# Reading a nanobody interface, substitution by substitution

The target is a dinitrogenase iron-molybdenum cofactor biosynthesis protein from Candidatus Verstraetearchaeota.

Target sequence: MKLAIVTDDGVNVSKHFGRAPYYLVVEVEGSSIKEKRLVPKLGHGQFHHGAHQQESRGPHMGSDQKHRAIINPISDCQVVICGGMGMGAYQSLILNGIRPIITNIDRAEEAIDAYLNGRIEDHPELIH

Starting binder, a 118-residue nanobody: QVQLVEYGGGSVQAGGYLRLSCVASGSISSFSFTGWYRQAPGKERELVASIFRSGHELYADSVKGRFTISRDNAKNTVYLQMNSLKPEDTAVYYCAAFRFTPLITAYWGQGTQVTVSS

A model of the two together, with the target as the first chain:
Amino acid sequence: MKLAIVTDDGVNVSKHFGRAPYYLVVEVEGSSIKEKRLVPKLGHGQFHHGAHQQESRGPHMGSDQKHRAIINPISDCQVVICGGMGMGAYQSLILNGIRPIITNIDRAEEAIDAYLNGRIEDHPELIH
Amino acid sequence: QVQLVEYGGGSVQAGGYLRLSCVASGSISSFSFTGWYRQAPGKERELVASIFRSGHELYADSVKGRFTISRDNAKNTVYLQMNSLKPEDTAVYYCAAFRFTPLITAYWGQGTQVTVSS
Repeated sequence: MKLAIVTDDGVNVSKHFGRAPYYLVVEVEGSSIKEKRLVPKLGHGQFHHGAHQQESRGPHMGSDQKHRAIINPISDCQVVICGGMGMGAYQSLILNGIRPIITNIDRAEEAIDAYLNGRIEDHPELIH
Repeated sequence: QVQLVEYGGGSVQAGGYLRLSCVASGSISSFSFTGWYRQAPGKERELVASIFRSGHELYADSVKGRFTISRDNAKNTVYLQMNSLKPEDTAVYYCAAFRFTPLITAYWGQGTQVTVSS
């Protein structure tokens, strides 16, 4: 199975799902880590003047397409771990079959360990 | 297999109210969260309100202050109180429940129509 940690630096769990530039993708068999990869993420609102026509196909559909583009690189992951995210992002992950975990753990390595040992706590109050 | 059944949909004039119920065939306390989604014609399904096992509640911005989610674990029922209804609230409303053990499992009701006329 694969899990993704949302991160700015590959070391710390990001508190901002939408803005973070990376996923740390971890491949796991049982409780053993097979591989870690730092994967680029669309996140920090690229400065494309007028370039987001696909996001404006209807005023109510643009944010869903934006979330799908952000989620696409982790579509093969079963879990995503982040320190906070908007409700729209949370909903998009759920509807794409990806379990979102909102953690107050700051270090990615500690969050991975907590997950693998079944001790990670979910903090839905940090959804904004 | 858990089944979810929605009740309480119908037609109402703008400014009115409705109360939706979602009855589960099993214990709702076993879900990580439960919630109400809606889908209007030509639109994607959107979250309206959710309640987590912890009791934490989330609401879409479009319904904050007008809608209230609640649950009764003894009756395996989740409610959506919808006040100050607007024509924009017209949609099919779906109950959903999600279990995160170890991966996500989703259960959906068949939906109930809510129609708000001006």

The target's site includes a helical stretch bearing Met87, Tyr90, Gln91, Ile94 and Leu95, along with Gln78, Gly97 to Arg99, and Pro124 to Ile127. Numbering is sequential along each chain and follows no antibody scheme.

Every structure, and every verdict on binding, is computed rather than measured. Each step alters the parent, meaning the best binder so far.

## Isoleucine in place of Leu58 and Leu103

Leu58 in CDR2 rests against the target's Met87 and Ile127, and Leu103 in CDR3 against its Gln78. Is a variant with isoleucine at both predicted to bind better?

No, it is predicted to be comparable, and the parent stays. Ile58 keeps only Met87, Ile103 keeps Gln78, and binder Ile104 gains target Ile98, so loss and gain may cancel.

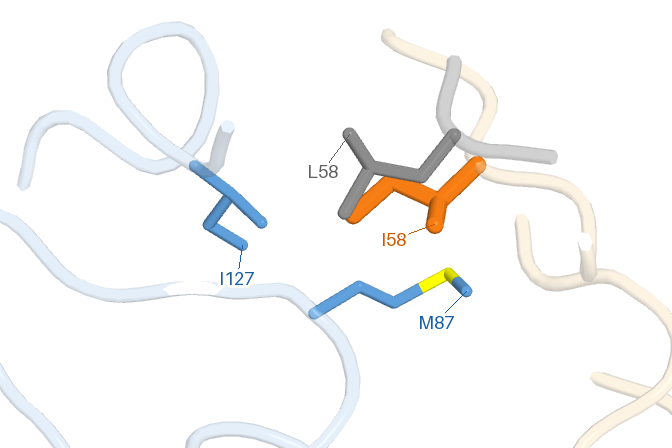
Isoleucine (orange) in place of Leu58 (gray), with target Met87 and Ile127 (blue). These views use one predicted model apiece and draw its polar contacts as dashes; only those that persist from model to model count as bonds in the text.

## Glycine in place of Ile104

Ile104 in CDR3 lies against the target's Ile94 and Gly97. With glycine here, does the binder become less sticky?

Yes, far less in the prediction, with no reliable bound arrangement. Removing the side chain probably strips away important hydrophobic packing.

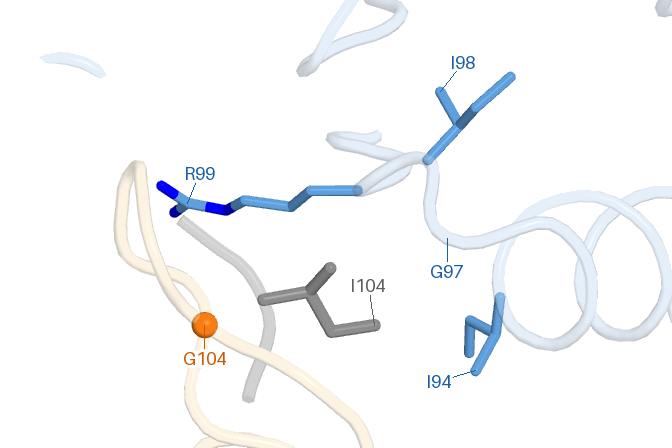
Glycine in place of Ile104, with target Ile94, Gly97, Ile98 and Arg99.

## Lysine in place of Phe52

Phe52 in CDR2 meets the target's Tyr90 and Pro124. True or false: lysine here strengthens binding.

False; predicted binding is far weaker, and the binder's placement becomes uncertain. A flexible, charged chain likely suits those two rings poorly.

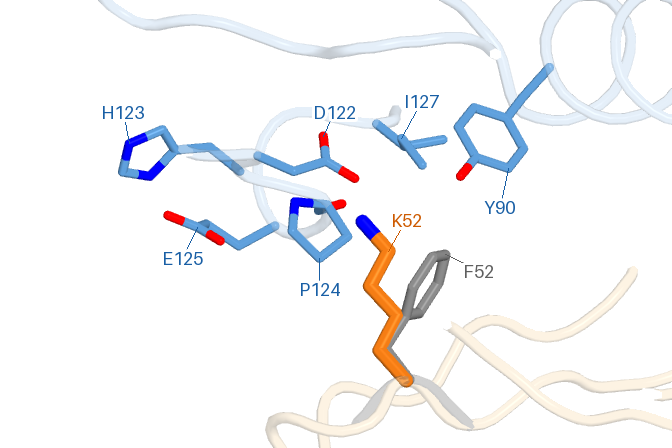
Lysine in place of Phe52, overlaid on the parent's pose, near target Tyr90 and Pro124.

## Arginine in place of Phe33, proline in place of Leu103

Phe33 in CDR1 touches the target's Tyr90 and Ile94, while Leu103 touches its Gln78. Would arginine and proline, respectively, give a firmer hold?

No, the modelled hold is much looser, and no convincing complex emerges. Charge beside a hydrophobic patch or a constrained CDR3 backbone could each be responsible.

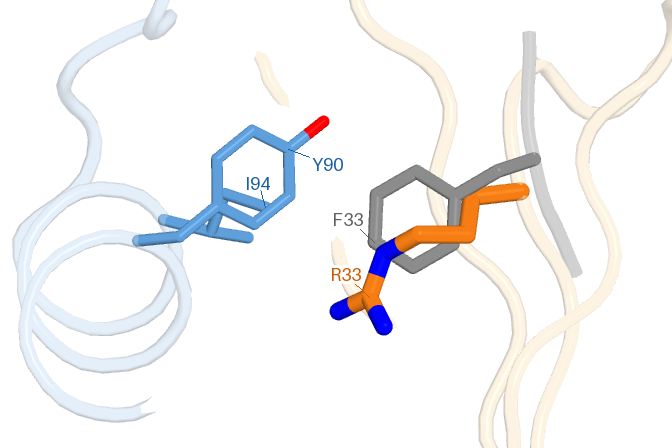
Arginine in place of Phe33, with target Tyr90 and Ile94.

## Tryptophan in place of Phe33

Tryptophan offers a larger aromatic surface where Phe33 meets the target's Tyr90 and Ile94. Is this variant predicted to be the better binder?

No, it is predicted to be far worse, without a dependable pose. The double ring may be too bulky here.

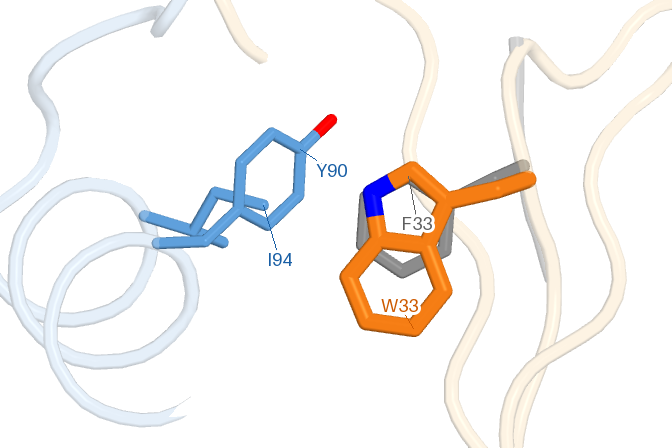
Tryptophan in place of Phe33, with target Tyr90 and Ile94.

## Lysine in place of Phe98, tyrosine in place of Phe100

Both CDR3 phenylalanines press on the target's Ile94, and Phe100 also reaches its Arg99. Do lysine at 98 and tyrosine at 100 make the binder less sticky?

Yes, its computed grip falls sharply, and it cannot be placed with confidence. Burying lysine's charge is a plausible cost, though the tyrosine's share is unknown.

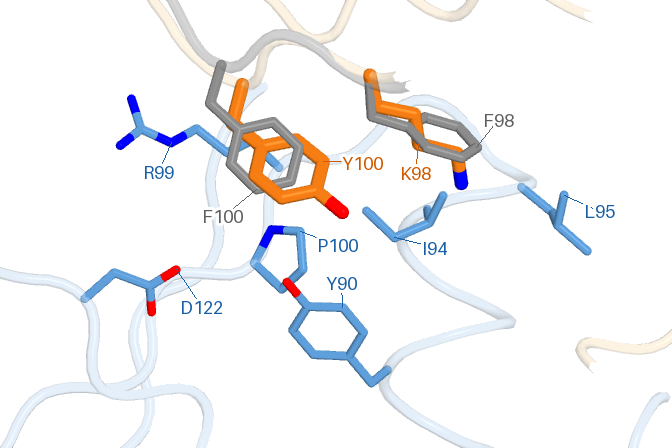
Lysine in place of Phe98 and tyrosine in place of Phe100, overlaid on the parent's pose, near target Ile94, Leu95 and Arg99.

## Valine in place of Leu103

Leu103 leans on the target's Gln78. True or false: the shorter valine strengthens binding.

False; predicted binding is essentially unchanged, and the parent stays. Val103 still reaches Gln78, and binder Ile104 gains target Ile98. Binder Phe33 leaves target Tyr90 and Ile94, suggesting that its ring contributes little.

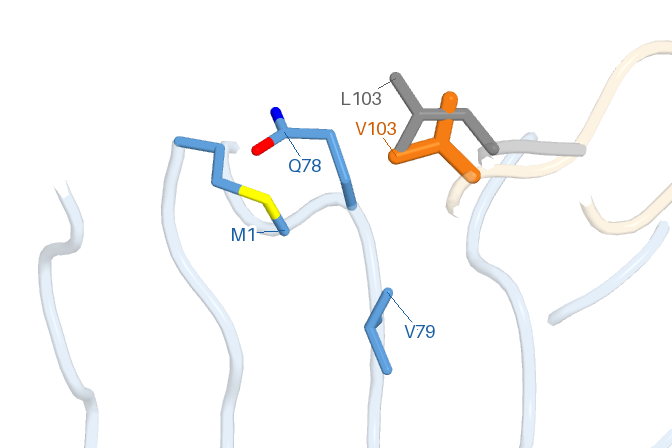
Valine in place of Leu103, with target Met1, Gln78 and Val79.

## Histidine in place of Phe98

Phe98 sits on the target's Ile94. Would a binder with histidine here hold on more firmly?

No, it is expected to hold less firmly. His98 still touches Ile94, but the backbone of binder Pro102 loses its hydrogen bond to target Arg99. A smaller, polar ring is probably a poorer partner for isoleucine.

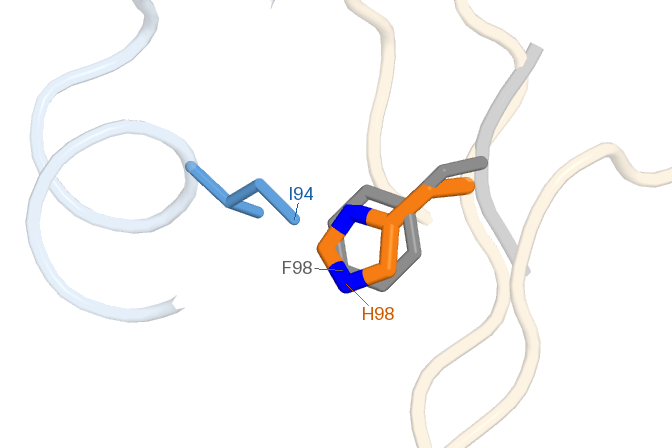
Histidine in place of Phe98, with target Ile94.

## Arginine in place of Phe98

Arginine brings a long, positive side chain to where Phe98 meets the target's Ile94. Is it predicted to make the better binder?

No, the prediction is far worse, with no trustworthy pose. Together with the histidine result, this suggests that the position needs a nonpolar group.

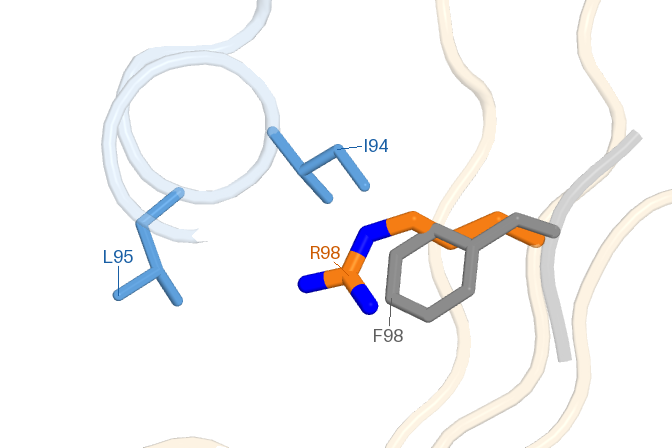
Arginine in place of Phe98, with target Ile94 and Leu95.

## Glycine in place of Leu103, valine in place of Ile104

Leu103 contacts the target's Gln78, and Ile104 its Ile94 and Gly97. Trimmed to glycine and valine, respectively, do they leave the binder less sticky?

No, it is predicted to be stickier, and this variant becomes the parent. Gly103 only grazes the target, but Val104 nestles against target Ile94, Gly97, Ile98 and Arg99, forming a backbone-to-backbone hydrogen bond with Gly97. Binder Pro102 trades its hydrogen bond to Arg99 for contact with Gln78. Glycine's flexibility may let the loop settle closer, although neither substitution can be credited alone.

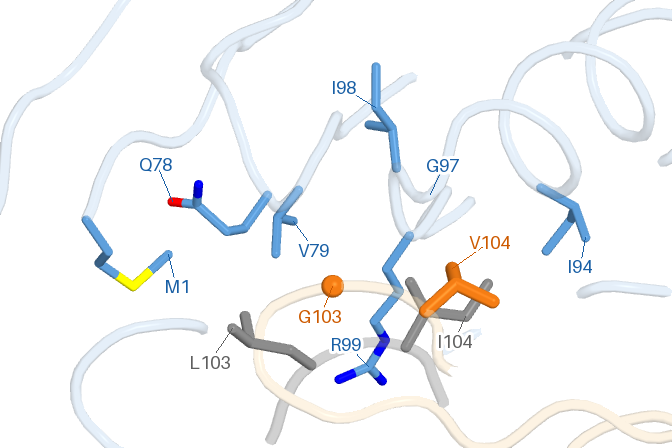
Glycine in place of Leu103 and valine in place of Ile104, with target Gln78, Ile94 and Gly97 to Arg99.

## Histidine in place of Val104

Val104 now lies along the target's Ile94 and Gly97 to Arg99. True or false: histidine here strengthens binding.

False; modelled binding is far weaker. His104 merely brushes target Gly97 and Ile98, the backbone hydrogen bond disappears, and binder Pro102 leaves target Gln78. The polar ring apparently cannot fit where valine does.

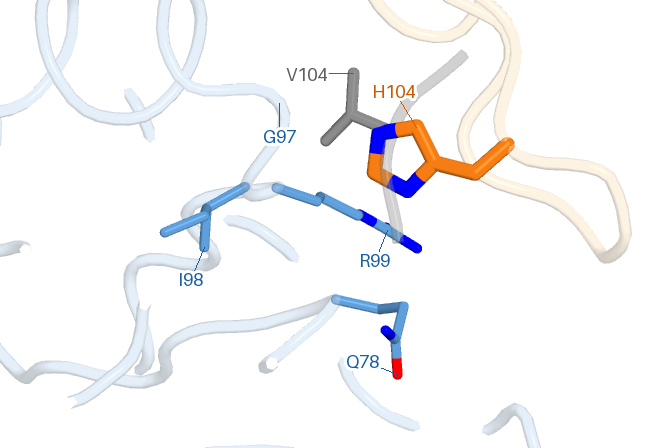
Histidine in place of Val104, with the parent overlaid on the new pose, near target Gln78 and Gly97 to Arg99.

## Leucine in place of Phe33

In the current parent, Phe33 only skims the target's Gln91. Would leucine give a firmer hold?

Yes, the predicted hold is firmer, and this variant becomes the parent. Leu33 packs against target Ile94. Given the tryptophan result on the earlier parent, a compact hydrophobic side chain seems easier to accommodate.

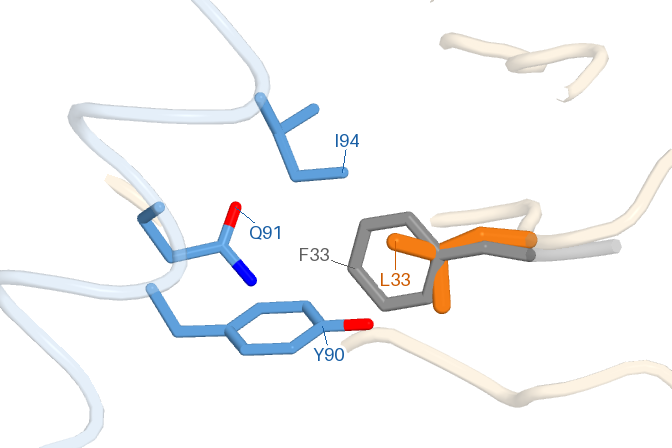
Leucine in place of Phe33, with target Tyr90, Gln91 and Ile94.

## Leucine in place of Phe52, tryptophan in place of Leu58

Phe52 now touches the target's Tyr90, Pro124 and Ile127, and Leu58 its Met87 and Ile127. Is the variant with leucine at 52 and tryptophan at 58 predicted to bind better?

No, it is predicted to be far worse. Leu52 keeps only Pro124, and Trp58 only Met87. Binder His56 loses its packing and hydrogen bond with Pro124, and binder Leu33 leaves target Ile94. Redistributing bulk probably spoils the fit of CDR2, though either substitution could be responsible.

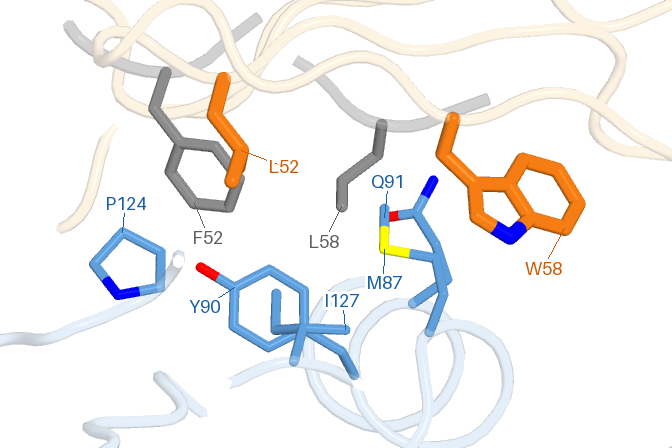
Leucine in place of Phe52 and tryptophan in place of Leu58, with target Met87, Tyr90, Pro124 and Ile127.

## Isoleucine in place of His56

His56 in CDR2 rests on the target's Pro124 and Glu125 and hydrogen-bonds to the Pro124 backbone. With isoleucine here, does the binder become less sticky?

No, it is computed to be about as sticky, and the parent stays. Ile56 touches both residues without the hydrogen bond, suggesting that packing suffices. Binder Leu33 also loses target Ile94, so that contact may not fully explain leucine's earlier benefit.

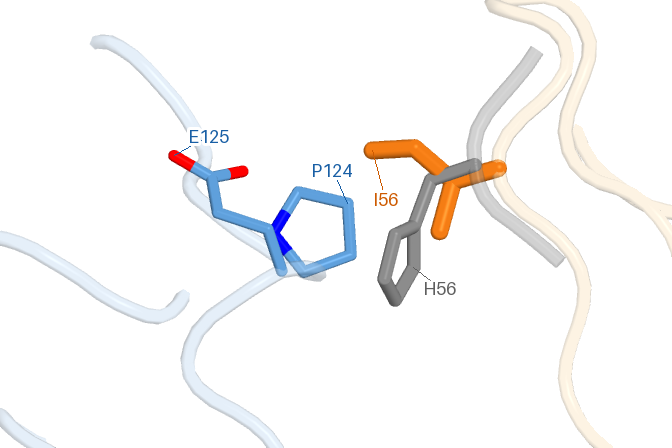
Isoleucine in place of His56, with target Pro124 and Glu125.

## Tryptophan in place of Phe98

In this parent, Phe98 covers the target's Ile94 and Leu95. True or false: tryptophan here strengthens binding.

False; predicted binding gets weaker. Trp98 keeps both contacts, but binder Leu33 and Pro102 part from target Ile94 and Gln78, respectively, and binder Val104 loses its hydrogen bond to target Gly97. The larger ring probably displaces its neighbors.

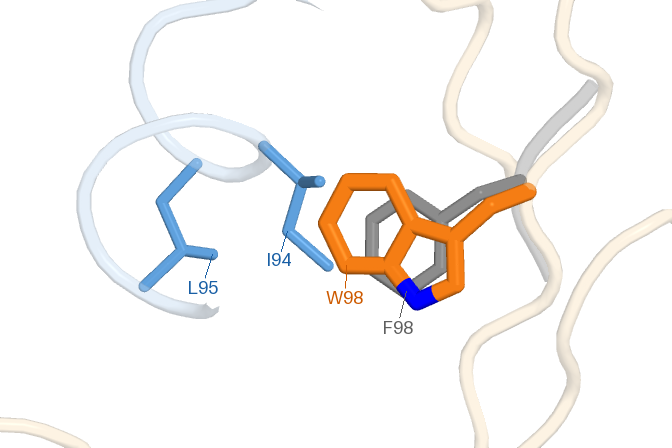
Tryptophan in place of Phe98, with target Ile94 and Leu95.

## What this target wants from a binder

The best design carries leucine in place of Phe33, glycine in place of Leu103 and valine in place of Ile104. It is predicted to bind far better than the starting nanobody, with a confidently modelled interface.

Final sequence: QVQLVEYGGGSVQAGGYLRLSCVASGSISSFSLTGWYRQAPGKERELVASIFRSGHELYADSVKGRFTISRDNAKNTVYLQMNSLKPEDTAVYYCAAFRFTPGVTAYWGQGTQVTVSS

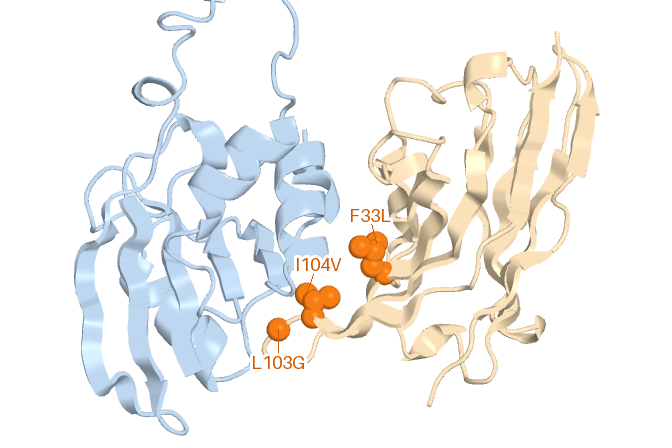
The final complex, with the target pale blue, the binder pale orange and side chains that differ from the start as orange spheres.

The predictions favor a largely hydrophobic face centered on the target's Ile94, surrounded by binder Leu33, Phe98, Phe100 and Val104. Among the residues tried, phenylalanine fares best at 98 and leucine at 33. Position 104 favors a branched aliphatic side chain, best as valine following Gly103, with its backbone bonded to target Gly97.

In CDR2, the predictions favor keeping Phe52 against target Tyr90, Pro124 and Ile127, and leucine or isoleucine at 58 against target Met87. Binder framework residues Tyr37, Leu47 and Trp108 also meet the helical stretch, but remain untested.

Binder positions 56 and 103 tolerate some variety. What the predictions disfavor is charge at 52 or 98, histidine at 98 or 104, glycine at 104, and the bulk of tryptophan at 33 or 98.